Engineer: The target is an AraC effector-binding domain-containing protein from Bacillaceae: MSNGKLTISKPQIVELDEIKLAGRSCSTTMEQKDVKIPNMVEAFHVGDIQNISNRINAPSSYGMYIDPPNWDPDKDEFTWVAAVEVSSLEELPLGLEGKVIPAGRYASLRYNPVEHKELEPYSYLYRWIKESGYEQVGDFGFEYYEPFAGVNTEYTLYFPIK

The starting design is an 84-residue minibinder: MSESEKEELSSLLKEFRRLVRILVENGFSSDFDPILRQLISLRREIADLLSSSSDDDDEEYSWYLFFAFSFLARRKYKYEKKND

Backbone model:
């Protein structure tokens, strides 16, 4: 038992190869809520995922955000993607989309919401990147699940950097 | 889950949604840290109730809680980035 000491994984700089994803997305505003995204994610994991015959690295999965340029979180839509890794984007099941996480440099943070209850992982990683002399870039980021396990899912957050 | 536990869950979820609405409607500044701490505490209480159940309805709440908290954190981070 870890007696009273909560530890956070230290952020890391990693080089990733390209990651091909098959998934389902939805676009919504922050104001118009959370029903659209949880419903889409549930439908993907309960149904769509079973039809992805070229999935690799199961049971891992991904949640990816994509923001418009100069995104205003009070007014603009953003896109959330629920996805799994695939070996090829050539022949996706009907209704699913291909997405690509580009090869490149990323900052990563492993986050456990049970053990790191006072941490806001997005703000923490963003500040760490700046303090380390890097710059967070791009209009996307992603969460990596091993696997998704509900409200207490431990995950790794990735931001692209330069 | 018992009827008493279901009533407790419903009450906790209502309070969670109320606090989320306050943050969303009033924006995200450092002055909202006490509300965020309350949300973290409520999330834990709800998660504890859900962990004692195998009901399919409880899985729906688990997805909602995961994304509601995650999106609040994303919104706060975007405010910090925008203001840099």

Where do they meet?

Analyst: The binder's third and fourth helices and the loop between them make most of the contact. They cover a hydrophobic stretch of the target, including Ile37, Trp80, Tyr145 and Phe148, and a more polar region around Asp67, Trp71, Tyr122 and Tyr126. All structures and outcomes here are computed, and none has been confirmed by experiment.

Engineer: Take each candidate against the parent, the best design so far. What does Tyr79Glu do to the binder?

Analyst: It is predicted to be harmful. In the parent's fourth helix, Tyr79 rests against target Pro73 and Asp74 and hydrogen-bonds to the aspartate. The candidate has no reliable placement, perhaps because glutamate gives up the ring and brings negative charge beside an acid.

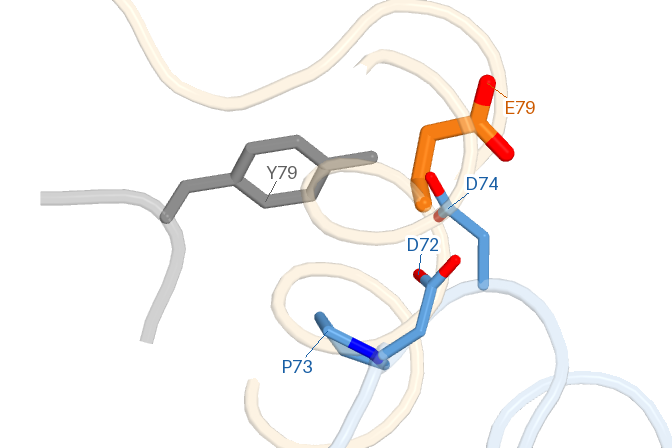
Tyr79Glu is overlaid on the parent's pose near target Pro73 and Asp74, with the old side chain gray, the new one orange and target residues blue. The close-ups each come from a single predicted structure, whose polar contacts are dashed; the text follows the consensus of the predictions, so the two can differ.

Engineer: What about Tyr77Ser with Glu80Leu, in the same helix?

Analyst: The modelled interaction gets weaker. Binder Tyr77 lies against target Tyr122, Ser123, Tyr126 and Phe159, while Glu80 bonds to target Ser123 and Arg127. Serine cannot fill the ring's space and leucine cannot make those bonds. Either could explain why the candidate's position is uncertain.

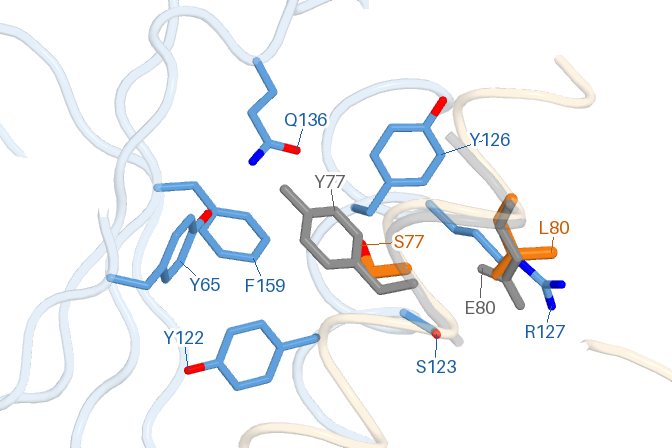
Tyr77Ser and Glu80Leu are shown with target Tyr122, Ser123, Tyr126 and Arg127.

Engineer: And Phe71Arg with Glu80Ala?

Analyst: That pair is predicted to be harmful, and no dependable complex emerges. Phe71, in the binder's loop, touches target Ile37, Phe78 and Trp80, a greasy setting that probably suits a charge poorly. Alanine also removes Glu80's polar bonds, so the blame cannot be assigned.

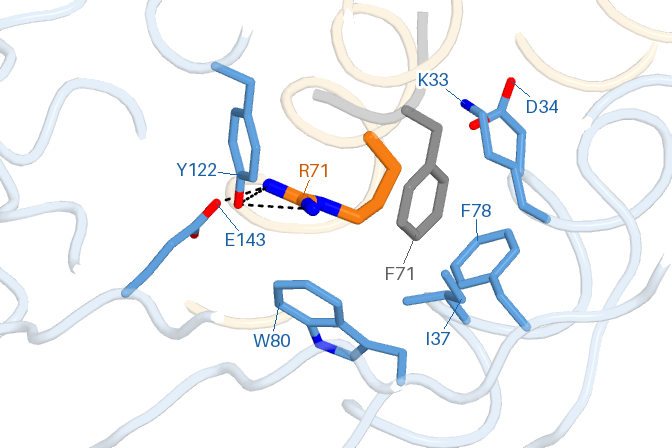
Phe71Arg is shown with target Ile37, Phe78 and Trp80.

Engineer: How does Ala47Val with Ala68Asp fare?

Analyst: The modelled interaction weakens. Ala47, in the binder's second helix, only grazes target Val151 and Asn152, and Ala68, in the third, grazes target Asp34. Valine might crowd its neighbours, or aspartate might repel Asp34, but the candidate's placement is too uncertain to tell.

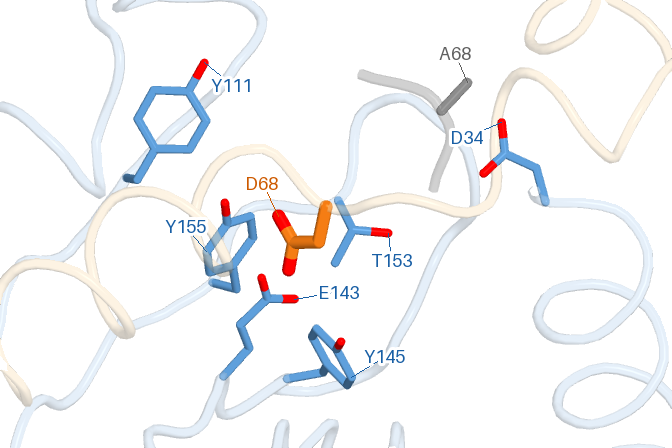
Ala68Asp is overlaid on the parent's pose, with target Asp34, Glu143 and Tyr145 among the residues drawn.

Engineer: What happens with Arg74His?

Analyst: It is predicted to be helpful, and this candidate becomes the parent. Arg74, in the binder's fourth helix, sits among target Tyr65, Trp71 and Tyr122 and forms a salt bridge with Asp67. Histidine keeps those aromatic neighbours and hydrogen-bonds to Asp67 instead. A compact polar ring may fit this pocket better than a long charged chain. The gain comes even though binder Tyr77 loses target Ser123 and binder Lys81 loses its bond to target Gln136.

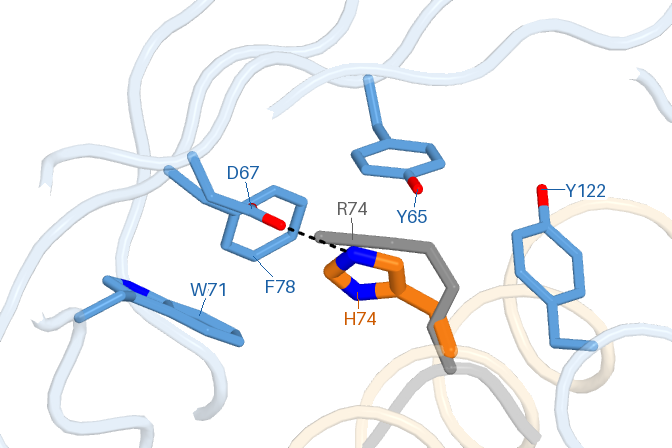
Arg74His is shown with target Tyr65, Asp67, Trp71 and Tyr122.

Engineer: What does Asp84Gln do, at the binder's C-terminus?

Analyst: The modelled interaction gets weaker, leaving no trustworthy pose. Asp84 packs against and hydrogen-bonds to target Tyr126, and pairs with target Lys130. Glutamine can still hydrogen-bond but is neutral, so losing that side-chain salt bridge is a plausible cause.

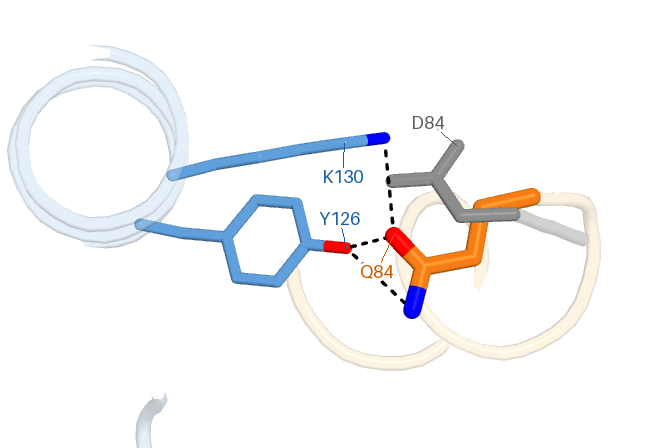
Asp84Gln is shown with target Tyr126 and Lys130.

Engineer: How about Ala68Ser with Phe71Met?

Analyst: The modelled interaction gets much stronger. Where binder Phe71 touches target Ile37 and Trp80, Met71 reaches Met30, Tyr65, Trp71, Phe78 and Trp80. A flexible hydrophobic chain may settle among those rings more easily than a rigid one. Binder position 68 goes from brushing target Asp34 to a backbone hydrogen bond with target Lys33, and binder Ser70 gains one too, while Tyr77 gives up some contacts. Neither substitution can be credited separately, and both join His74 in the new parent.

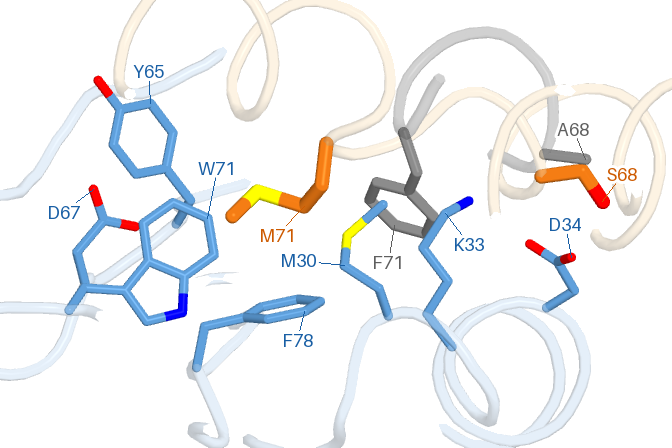
Phe71Met and Ala68Ser are shown with target Met30, Lys33, Tyr65, Trp71 and Phe78.

Engineer: And Tyr64Arg with Lys76Arg?

Analyst: Together they are predicted to be very harmful. Tyr64, in the binder's third helix, only skims target Asp34 and Pro38, and Lys76, in the fourth, has no lasting partner in this parent. The candidate cannot be placed with confidence, and such sparse contacts don't explain why.

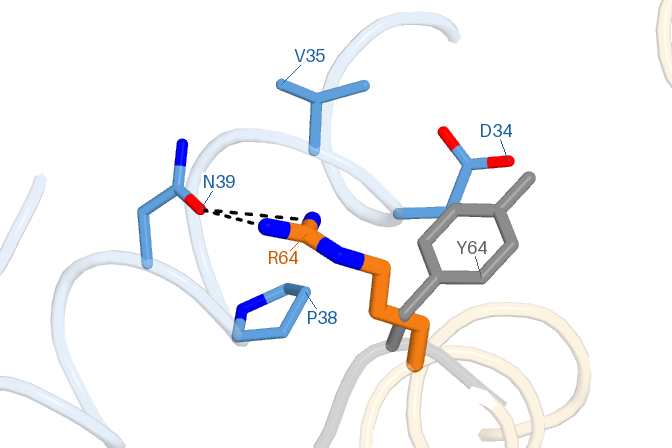
Tyr64Arg is shown with target Asp34, Pro38 and Asn39.

Engineer: What if His74Arg restores the starting residue?

Analyst: The modelled interaction becomes much weaker. In this parent, binder His74 hydrogen-bonds to both target Asp67 and Tyr126. Arginine keeps the aromatic packing and regains the salt bridge, but misses Tyr126, and binder Phe67 loses target Pro38 and Tyr145. As the only substitution, it shows the preference for histidine, which probably reflects fit more than charge.

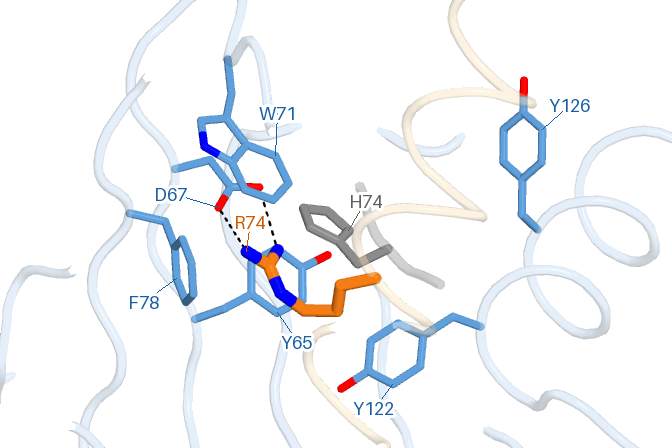
His74Arg is shown with target Asp67, Trp71, Tyr122 and Tyr126.

Engineer: Suppose Ser70Thr accompanies His74Arg.

Analyst: That is predicted to be harmful. In the binder's loop, Thr70 keeps serine's contact with target Trp80 and adds Tyr122, but lacks the backbone bond to target Lys33. Arg74 again trades histidine's hydrogen bonds for a salt bridge. The loss is smaller than with arginine alone, so threonine's extra packing may compensate in part.

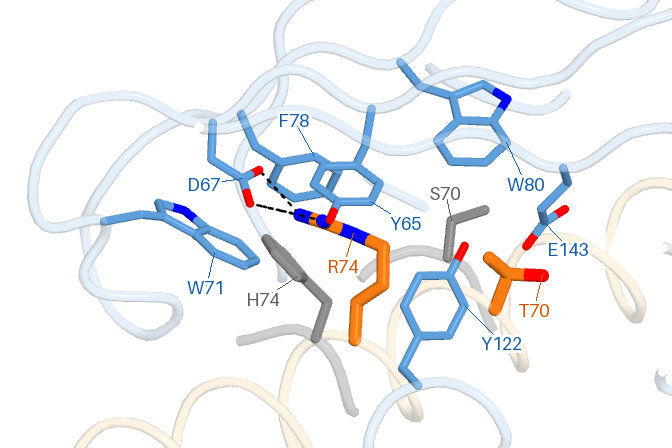
His74Arg and Ser70Thr are shown with target Asp67, Trp80 and Tyr122.

Engineer: What comes of Ile40Met with Arg75Gln?

Analyst: The modelled interaction weakens. In the binder's second helix, Ile40 hardly reaches target Lys117 and Leu119, whereas Met40 leans on Glu120. In the fourth, Arg75 lies along target Met30, Trp71 and Pro73. The shorter glutamine keeps only Met30 of these and bonds to target Lys33. Binder Phe67 also leaves target Ile37 and Pro38, so lost packing may outweigh the gains.

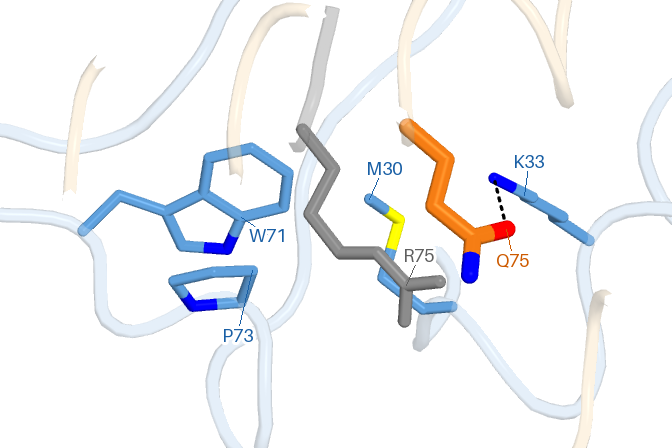
Arg75Gln is shown with target Met30, Lys33, Trp71 and Pro73.

Engineer: And Glu60Leu with Tyr64Phe, both in the third helix?

Analyst: They are predicted to be strongly harmful. Glu60 has no regular partner, while Leu60 meets target Pro38 and Glu42. Phe64 sits closer against target Asp34 and Pro38 than tyrosine does. However, the binder shifts, its Phe67 loses target Tyr145 and its Ser70 loses the bond to target Lys33. New hydrophobic contact here may come at the expense of the central fit.

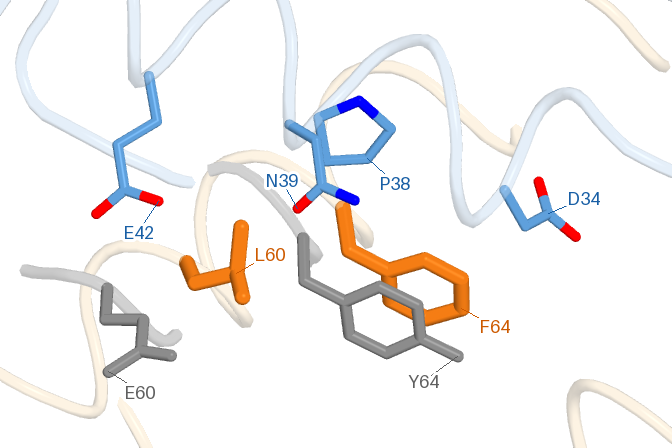
Glu60Leu and Tyr64Phe are shown with target Asp34, Pro38 and Glu42.

Engineer: How does His74Arg do with Lys81Glu?

Analyst: The modelled interaction gets far weaker. Lys81, in the binder's fourth helix, bonds to the backbone of target Gln136, whereas glutamate just brushes target Tyr126. Arg74 lacks histidine's bond to Tyr126, and binder Met71 and Arg75 both lose target Trp71. His74Arg is very costly by itself, so glutamate's share is unclear.

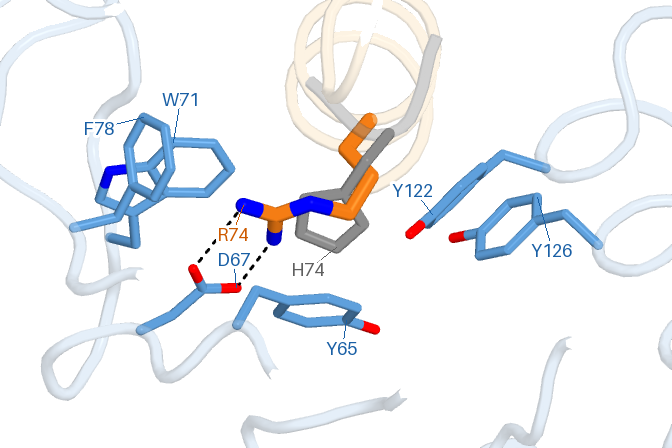
His74Arg is shown with target Tyr65, Asp67, Trp71 and Tyr126.

Engineer: What about Tyr64Arg with His74Arg?

Analyst: This too is predicted to be very harmful. Unlike the loosely touching tyrosine, binder Arg64 packs against target Pro38 and hydrogen-bonds to Asn39. Arg74 makes its usual salt bridge with target Asp67, without the Tyr126 bond. The pose moves, adding bonds near target Val151 but drawing the binder's first helix off target Met30 and Asp34. The new bonds apparently don't offset losing histidine.

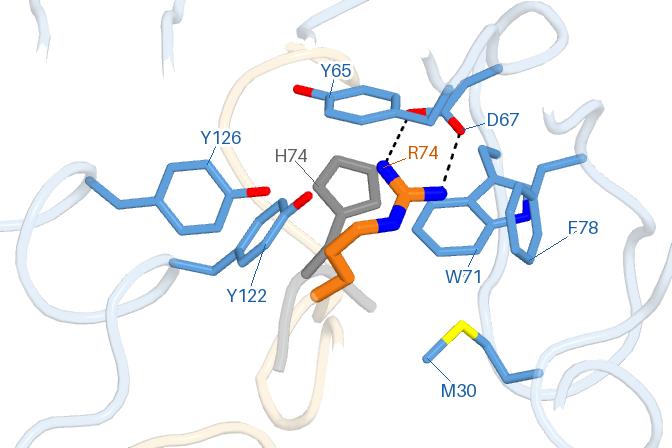
His74Arg is shown with target Met30, Asp67, Trp71 and Tyr126.

Engineer: What is the effect of Arg44Asn with Glu80Ile?

Analyst: The modelled interaction gets weaker. Neither original residue holds a steady contact in this parent. Asn44, in the binder's second helix, now touches target Lys117, and Ile80 touches target Tyr126. Meanwhile binder Phe67 loses target Ile37 and Pro38, which may matter more than these additions at the edge.

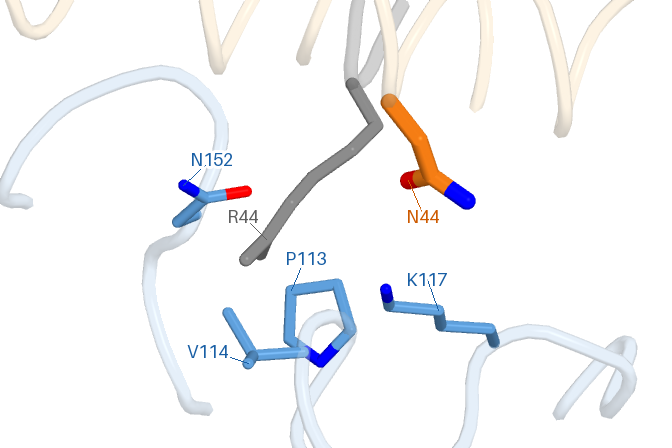
Arg44Asn is shown with target Pro113, Lys117 and Asn152.

Engineer: And Glu80Ile alone?

Analyst: It is predicted to be very harmful, more so than with Arg44Asn, and the binder's position becomes uncertain. Since Glu80 has no stable target partner here, the contacts don't account for this.

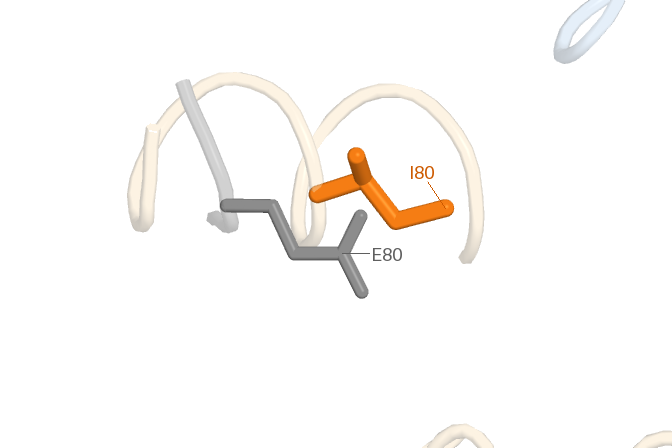
Glu80Ile is overlaid on the parent's pose, with no target residue close enough to be drawn.

Engineer: Which design comes out best overall?

Analyst: The one carrying Ala68Ser, Phe71Met and Arg74His. Its modelled interaction is much stronger than the starting design's, and its interface is predicted with confidence. Its sequence is: MSESEKEELSSLLKEFRRLVRILVENGFSSDFDPILRQLISLRREIADLLSSSSDDDDEEYSWYLFFSFSMLAHRKYKYEKKND

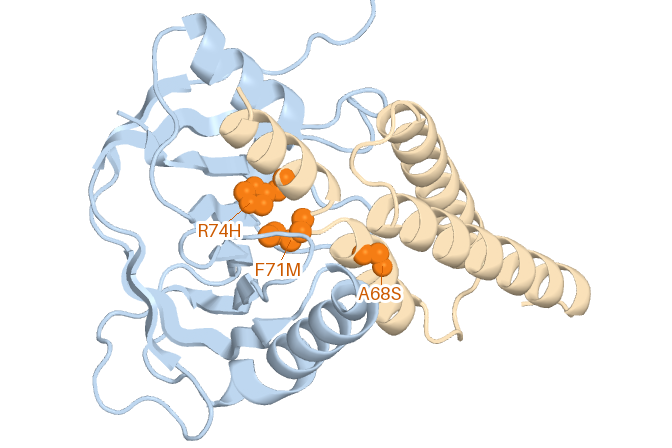
The final complex is shown with the target pale blue, the binder pale orange and the side chains that differ from the start as orange spheres.

Engineer: So what does this target want from a binder?

Analyst: The predictions favor histidine at binder position 74, nestled among aromatic rings and hydrogen-bonded to target Asp67 and Tyr126. They also favor flexible, hydrophobic Met71 against target Met30, Trp71, Phe78 and Trp80, together with small Ser68 beside target Lys33, though those two are supported only as a pair.

Binder Trp63, Phe66 and Phe67 supply aromatic cover for the stretch around target Val41, Tyr145 and Phe148, and Lys78 pairs with target Asp67 and Asp139. No candidate varies them, so their importance is inferred from contacts. Long Arg75 against target Trp71 and Pro73 also looks worth keeping.

The predictions argue against arginine at binder position 74 and isoleucine at 80, and, in earlier parents, glutamate at 79 and glutamine at 84. Arginine at 64 or 71 and aspartate at 68 are suspect, but appear only alongside other substitutions. Above all, the predictions favor preserving the central fit, since added contacts at the edges repeatedly accompany a weaker modelled interaction when that packing is disturbed.